The starting design is a nanobody modelled against the strands and an adjoining loop of RuvA, a Holliday junction branch migration subunit from Alphaproteobacteria.

Target sequence: MIAQLSGRLVSADLTNLILDVQGVGYLIHATGRTLAQIGQPGDMVTLVTELLVREDSLTLYGFKDTAEQAAFRMLQTVQGVGAKAALSILTTLPADELSQAILAGDKAMVSRADGIGPKLAQRIINELAHKLPASLNTGPAPFDLASAGGLEGCG

Starting nanobody: QVQLQESGGGSVQAGGSLKLSCAASGRTSNIFFIGWFRQAPGQDREFVATILRAGITAYADSVKGRFTISRDNAKNTGYLQMNSLKPEDTAVYYCAAGRGPVTVRPSKSWYWGQGTQVTVSS

Folding the sequences together gives this model.
């Protein structure tokens, strides 16, 4: 299920933004890349959202598109990678570059992210390389489950 | 000060349905989220579902596809439609609500109902 939130940008800093939705301010955590491209106060903004619930908190995360959200979820399947680490990784590597680094086994690329040491970077690569084909649905277009083309099809 | 009143609990056969309501009263102008948690005997309280004022929802994996949360912002009331109930859904269901647009800690900002019993017999 894809949840979205649209509203007027109130402010943004290095880790979060505030979106005014019908008079209610929503604090949304996002990647540094998304925050850098979010626009100016007063702009209308739409984000793909994910709400994470813990026993003592509700935290709203925002993404520029569903690919960024999917990467955020995929990263958190790795032991030792929580939401903060996943945002850090996606701040450094867009979702498509992250996927390519994982497929290439490029530990150095993954460890460029703040807070991601060599051991955790290797764990991310090892665990996600086995999941990546299932989560990517790599038919570039239309074939497969829904997947009818893509790189192997005639573009 | 916000008070929460649950209703709609009861007993039902497996495969049945119930609809829970959570009506908020008092200073309700900024109810940001309404949610449901449940606790079975001898278990920790667990998250079930929540809905934000803007309609964003989250569900526990164990209830996805079977439970639907909704809210009526004008009435400050949340609803939990529970379909395809199973014996493992038997628990006391607690409504929770909080105000403000930021992450808040339950000990300071969340309000809780007294709970309503849901019993699902096989």
């Amino acid at each position: 299920m894809i949840a979205q939130l649209s509203g007027r940008l109130v402010s943004a800093d290095l880790t979060n933004l505030i979106l005014d939705v019908q008079g209610v301010g929503y604090l949304i955590h996002a990647t540094g890349r998304t925050l850098a491209q979010i626009g100016q106060p007063g702009d209308m903004v739409t984000l793909v959202t994910e709400l994470l619930v813990r026993e003592d908190s509700l935290t709203l995360y925002g993404f520029k598109d569903t690919a960024e959200q999917a990467a955020f979820r995929m990263l958190q399947t790795v032991q030792g990678v929580g939401a903060k680490a996943a945002l850090s990784i996606l701040t450094t590597l867009p979702a498509d570059e992250l996927s390519q680094a994982i497929l290439a086994g490029d530990k150095a690329m993954v460890s460029r992210a703040d807070g991601i040491g060599p051991k955790l970077a290797q764990r991310i690569i090892n665990e996600l390389a086995h999941k990546l084909p299932a989560s990517l649905n790599t038919g570039p277009a239309p074939f497969d489950l829904a997947s009818a083309g893509g790189l192997e099809g005639c573009g | 000060q916000v008070q929460l009143q649950e209703s709609g609990g009861g007993s039902v056969q497996a495969g049945g349905s119930l609809k829970l309501s959570c009506a908020a009263s008092g200073r309700t102008s900024n109810i940001f989220f309404i949610g449901w948690f449940r606790q079975a005997p001898g278990q920790d309280r667990e998250f079930v579902a929540t809905i934000l004022r803007a309609g964003i929802t989250a569900y526990a994996d164990s209830v996805k596809g079977r439970f639907t949360i909704s809210r009526d912002n004008a009435k400050n009331t949340g609803y939990l439609q529970m379909n395809s109930l199973k014996p493992e859904d038997t628990a006391v269901y607690y409504c929770a609500a909080g105000r403000g647009p930021v992450t808040v800690r339950p000990s300071k900002s969340w309000y809780w109902g007294q709970g309503t019993q849901v019993t699902v017999s096989s």

Numbering is sequential along each chain, and residues belong to the binder unless marked as the target's. CDR1 residues F32 and F33 rest on target V24, Y26 and L58. CDR2 covers target Y26 and leucines 5, 51, 58 and 60, while framework F47 meets target V53. CDR3 reaches target G25, D56, S57 and L58. All structures, and all gains, losses and neutral effects, are computed rather than measured. Each variant is compared with its parent, the best design at that point.

P101Y and S107K alter CDR3, where P101 lies against target G25 and S107 makes no steady contact. After these mutations, the binder is predicted to hold the target more loosely than the parent does. No reliable pose emerges to explain why, and the starting design stays.

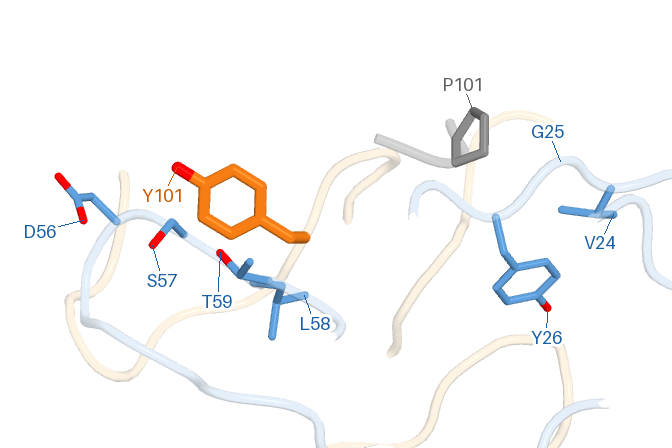
P101Y overlaid on the parent's pose near target V24, G25 and Y26, with the old side chain gray, the new one orange and target residues blue. These views use one predicted model apiece and draw its polar contacts as dashes; some don't hold up in repeat predictions, and the text doesn't count them.

F32L, T50L, R105K and P106L span all three CDRs. F32 contacts target V24 and Y26, T50 contacts target L58, and R105 grazes target D56, against which P106 rests. Against the parent, predicted binding is stronger, and all four carry forward. L32 keeps target Y26 and L50 keeps target L58, while K105 and L106 only brush the region around target D56. Leucine may suit the greasy target L58 better than polar threonine, but no mutation is isolated.

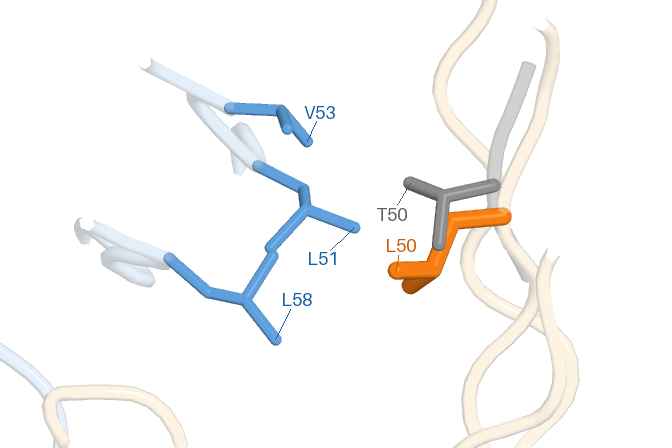
T50L beside target L51, V53 and L58.

L52F enlarges a CDR2 leucine nestled against target Y26, L51 and L60. The expectation is that it greatly weakens binding. The pose becomes uncertain, perhaps because a rigid ring cannot fit where the branched leucine does.

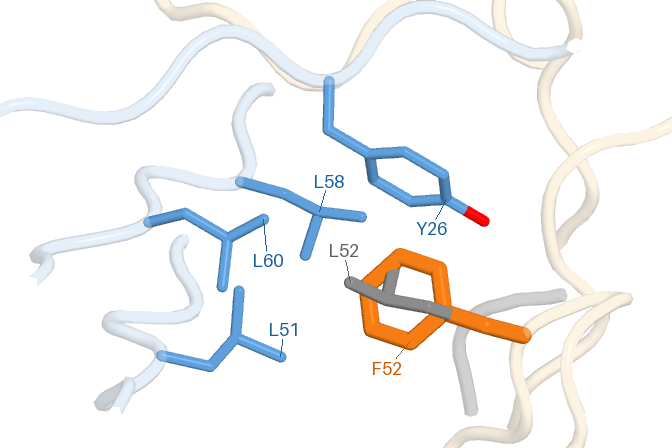
L52F among target Y26, L51, L58 and L60.

R53S shortens a CDR2 arginine lying on target V24. When it is introduced, predicted binding improves, and this variant becomes the parent. S53 hydrogen-bonds to target Y26 through both backbone and side chain, although I56 loses target L60. A short hydroxyl-bearing residue probably suits this spot better than a long, charged one beside a valine.

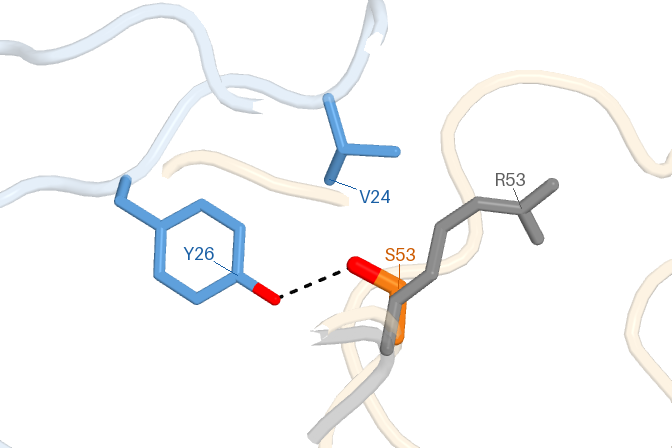
R53S with target V24 and Y26.

N30D and S107K add opposite charges. N30 in CDR1 hydrogen-bonds to the backbone of target G25, and S107 in CDR3 now rests on target D56. The variant is predicted to hold on about as tightly as the parent, which is retained. D30 loses the hydrogen bond and only skims target V24, whereas K107 lies against the acidic target E55 and D56. A loss and a gain may cancel, or both may matter little.

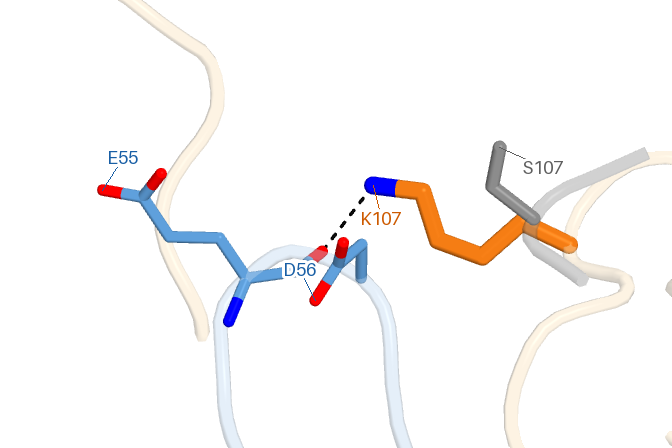
S107K beside target E55 and D56.

I56M and T57L change CDR2, where I56 sits on target L5 and T57 has no consistent partner. Relative to the parent, computed binding is much weaker. M56 reaches target I2, L5, Y26 and L60, and L57 grazes target M1 and I2, but L52 loses target L51. The wider reach may disturb more valuable packing next door.

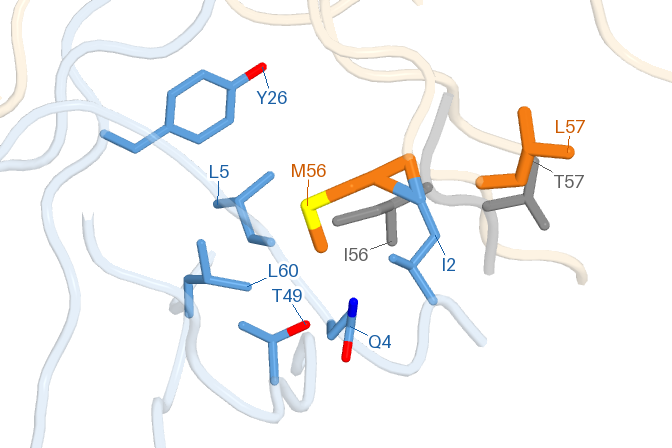
I56M and T57L near target I2, L5, Y26 and L60.

F33H replaces the CDR1 ring that lies on target L58. It is expected to weaken binding sharply. No dependable pose remains, and the more polar histidine is presumably a poor partner for leucine.

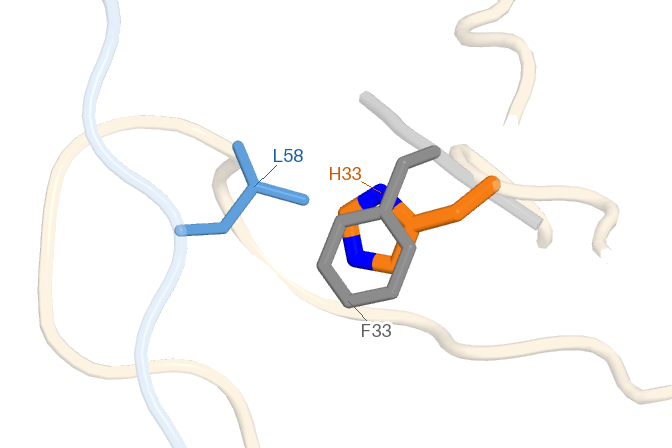
F33H next to target L58.

A54E alters a CDR2 alanine whose backbone hydrogen-bonds to target Y26. With it in the parent, predicted binding declines steeply. The binder cannot be placed with confidence. Glutamate likely brings too much bulk and charge to the nonpolar surroundings of target L5 and V21.

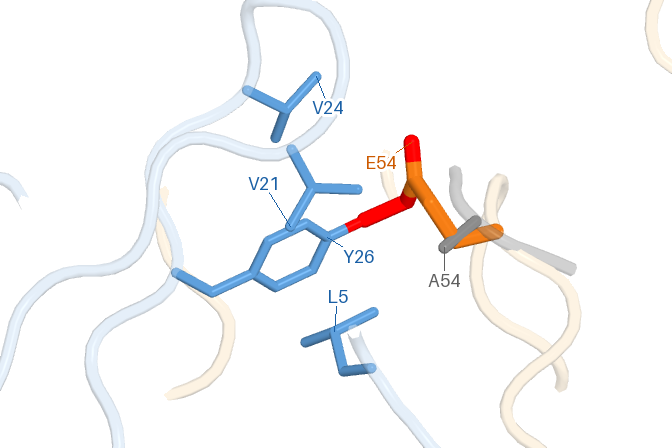
A54E among target L5, V21, V24 and Y26.

G100R and L106W enlarge CDR3 residues that only brush target G25 and D56, respectively. After both, the binder is predicted to hold on far more loosely than the parent. There is no settled pose. Light contact need not mean spare room, and either large side chain could crowd the interface.

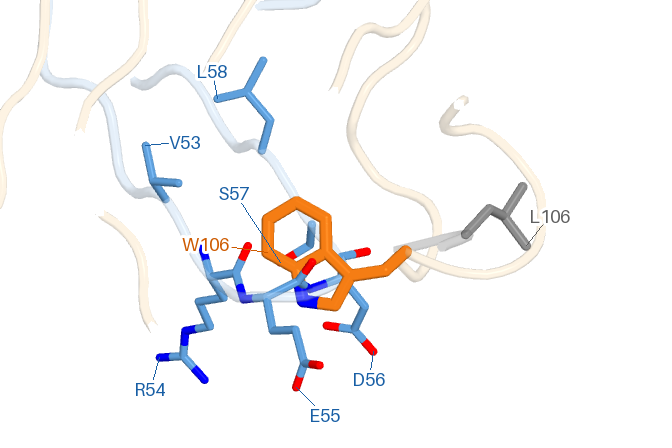
L106W overlaid on the parent's pose along target V53 to L58.

I31T and L52G reduce hydrophobic bulk in CDR1 and CDR2. I31 grazes target V24, and L52 contacts target Y26 and L51. Compared with the parent, predicted binding is far weaker. The pose is unresolved. Glycine would leave a gap in the packing, although I31T may contribute.

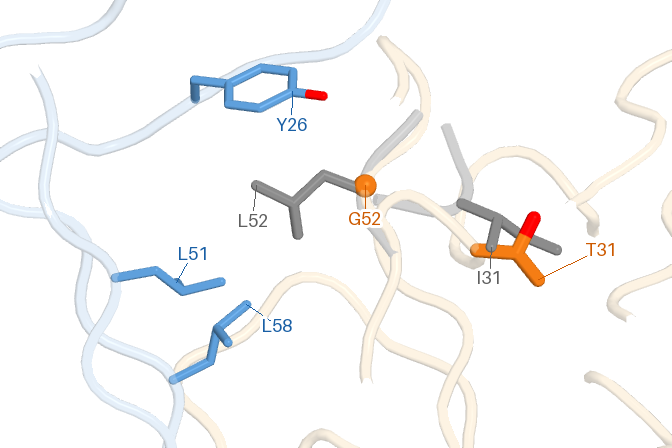
L52G and I31T overlaid on the parent's pose near target Y26, L51 and L58.

L32F, L50T and K105R restore starting residues, accompanied by A54P. In the parent, L32 contacts target V24 and Y26, L50 contacts target V53 and L58, K105 skims target D56 and S57, and A54 bonds to target Y26. The set is expected to weaken binding greatly. No reliable pose results. Proline lacks a backbone NH and restricts the loop, but its effect cannot be separated from the reversions.

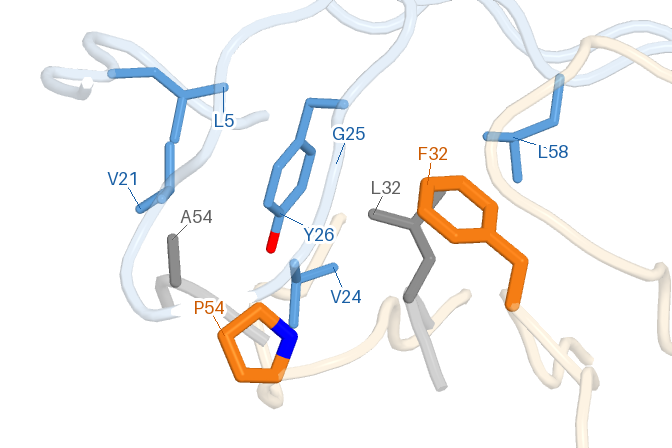
L32F and A54P near target L5, V21, V24 and Y26.

G100H acts alone on the CDR3 glycine that skims target G25. When it is introduced, modelled binding falls markedly. H100 does rest on target V24, so the contacts do not explain the loss. The loop may need glycine's small size or flexibility, which would also fit the G100R variant.

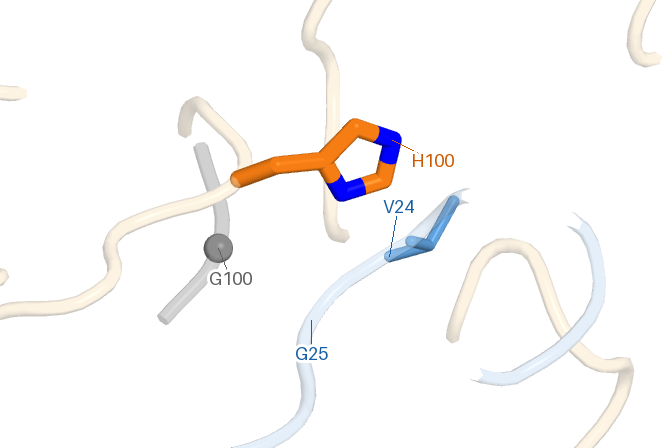
G100H beside target V24 and G25.

L32G, F33L, A54P and L106V touch every CDR. L32 rests on target V24 and Y26, F33 rests on target L58, A54 bonds to target Y26, and L106 grazes target D56. The predicted hold is then much looser than the parent's, and the binder shifts. P54 exchanges the hydrogen bond for packing on target L5, V21 and Y26, while G32 and V102 form backbone bonds to target Y26 and G25, respectively. L33 keeps target L58 and V106 covers target D56 to L58, but W110 loses target S57. The new contacts apparently fail to compensate for the disturbed fit.

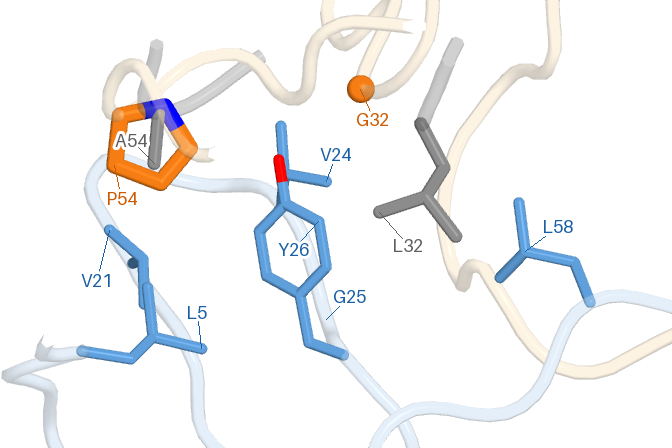
A54P and L32G near target L5, V21, V24 and Y26.

L50F, L52Y, A54Y and Y59F all fall in CDR2. L50 contacts target V53 and L58, L52 contacts target Y26 and L51, A54 bonds to target Y26, and Y59 has no steady contact. Against the parent, computed binding is far weaker. No credible pose is found, and three added rings probably overfill this surface.

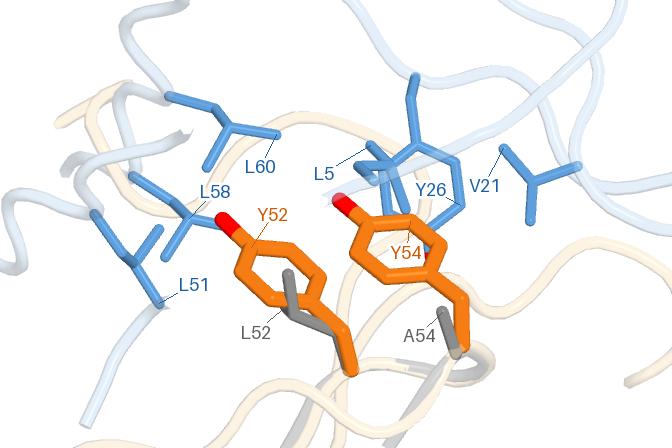
A54Y and L52Y overlaid on the parent's pose near target L5, Y26 and L51.

L52F returns, now with S53 beside it, replacing the leucine on target Y26 and L51. It is expected to weaken binding severely. The pose is again uncertain, suggesting that the smaller neighbour makes no room for a ring.

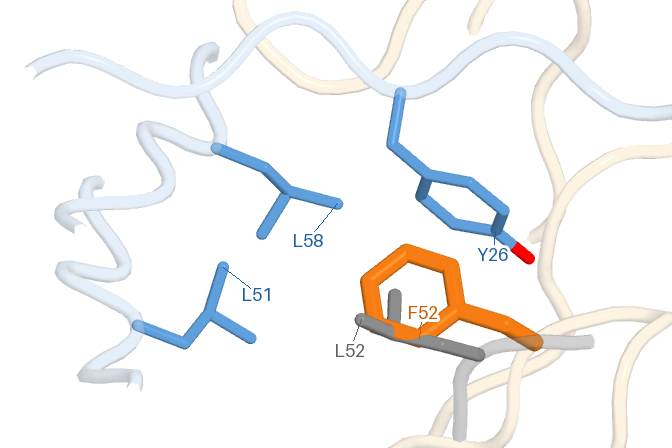
L52F with target Y26, L51 and L58.

L52V and K105Y alter the CDR2 leucine on target Y26 and L51 and the CDR3 lysine skimming target D56 and S57. With both introduced, predicted binding declines sharply. No firm pose is obtained. Valine may be too short to span the site, though tyrosine could also interfere.

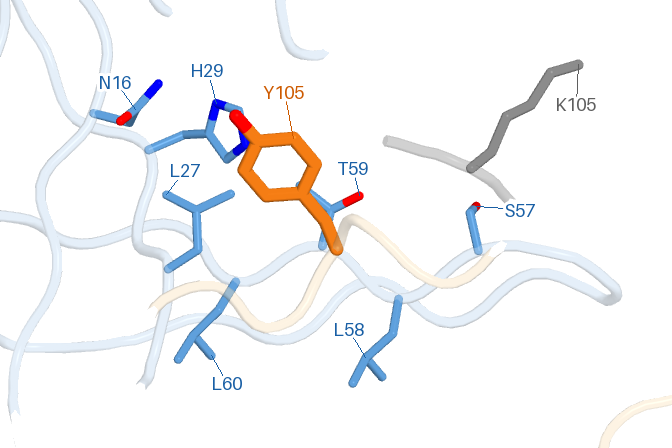
K105Y overlaid on the parent's pose near target L27, S57 and L58.

L52R puts a charge in place of the leucine contacting target Y26 and L51. Afterwards, the binder is predicted to hold on far more loosely than the parent, and its placement is unclear. Burying arginine here is probably costly. Together, the position 52 variants suggest that both shape and hydrophobicity matter.

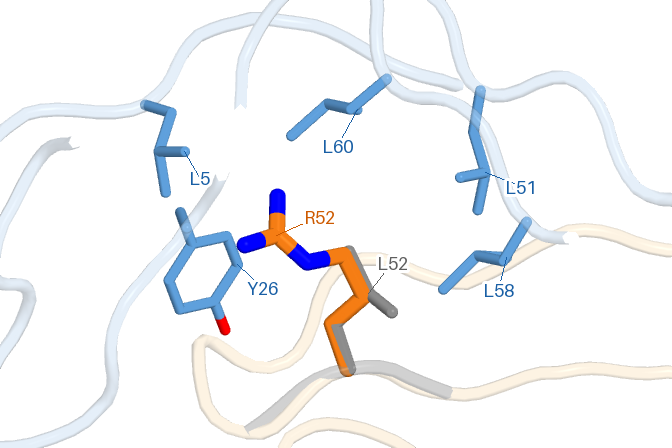
L52R overlaid on the parent's pose among target L5, Y26, L51 and L60.

P101Y and T103D change two CDR3 residues that now rest on target L27. Relative to the parent, predicted binding is stronger, and both are kept. Y101 retains target L27 and forms a backbone-to-backbone hydrogen bond with target G25, while D103 only grazes target I18. Replacing proline frees a backbone NH, which may allow this pairing. However, P101Y fared worse with S107K in the starting design, so its value may depend on context or on T103D.

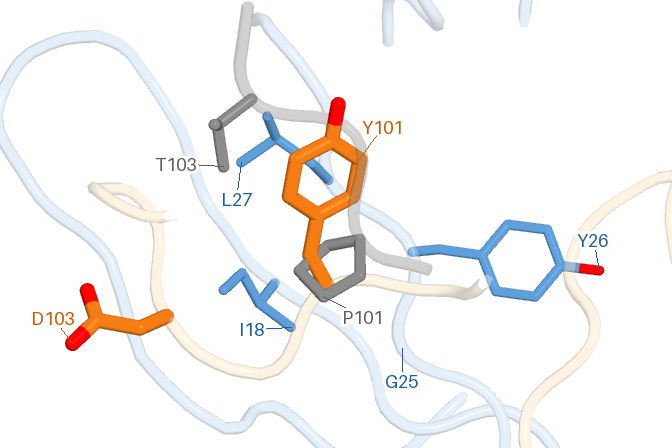
P101Y and T103D near target I18, G25, Y26 and L27.

This variant is the best overall, with a confidently modelled interface and much stronger predicted binding than the start. It carries F32L, T50L, R53S, P101Y, T103D, R105K and P106L.

Final nanobody: QVQLQESGGGSVQAGGSLKLSCAASGRTSNILFIGWFRQAPGQDREFVALILSAGITAYADSVKGRFTISRDNAKNTGYLQMNSLKPEDTAVYYCAAGRGYVDVKLSKSWYWGQGTQVTVSS

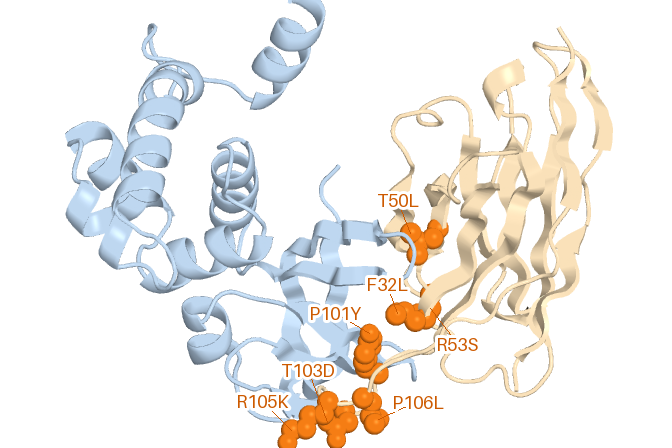
The final complex, with the target pale blue, the binder pale orange and side chains that differ from the start as orange spheres.

The predictions favor closely fitted hydrophobic side chains over the target's strands: L52 on target Y26 and L51, F33 and L50 on target L58, L32 on target V24 and Y26, and I56 on target L5. They also favor hydrogen bonds at target G25 and Y26, supplied by N30, Y101 and the small S53 and A54. V104 covers target I18 and L27, while F37, F47 and W110 put aromatic rings against target E55, V53 and D56, respectively. Single mutations argue against a ring or positive charge at 52, histidine at 33 or 100, and glutamate at 54. Extra contacts that disturb this fit bring no predicted benefit.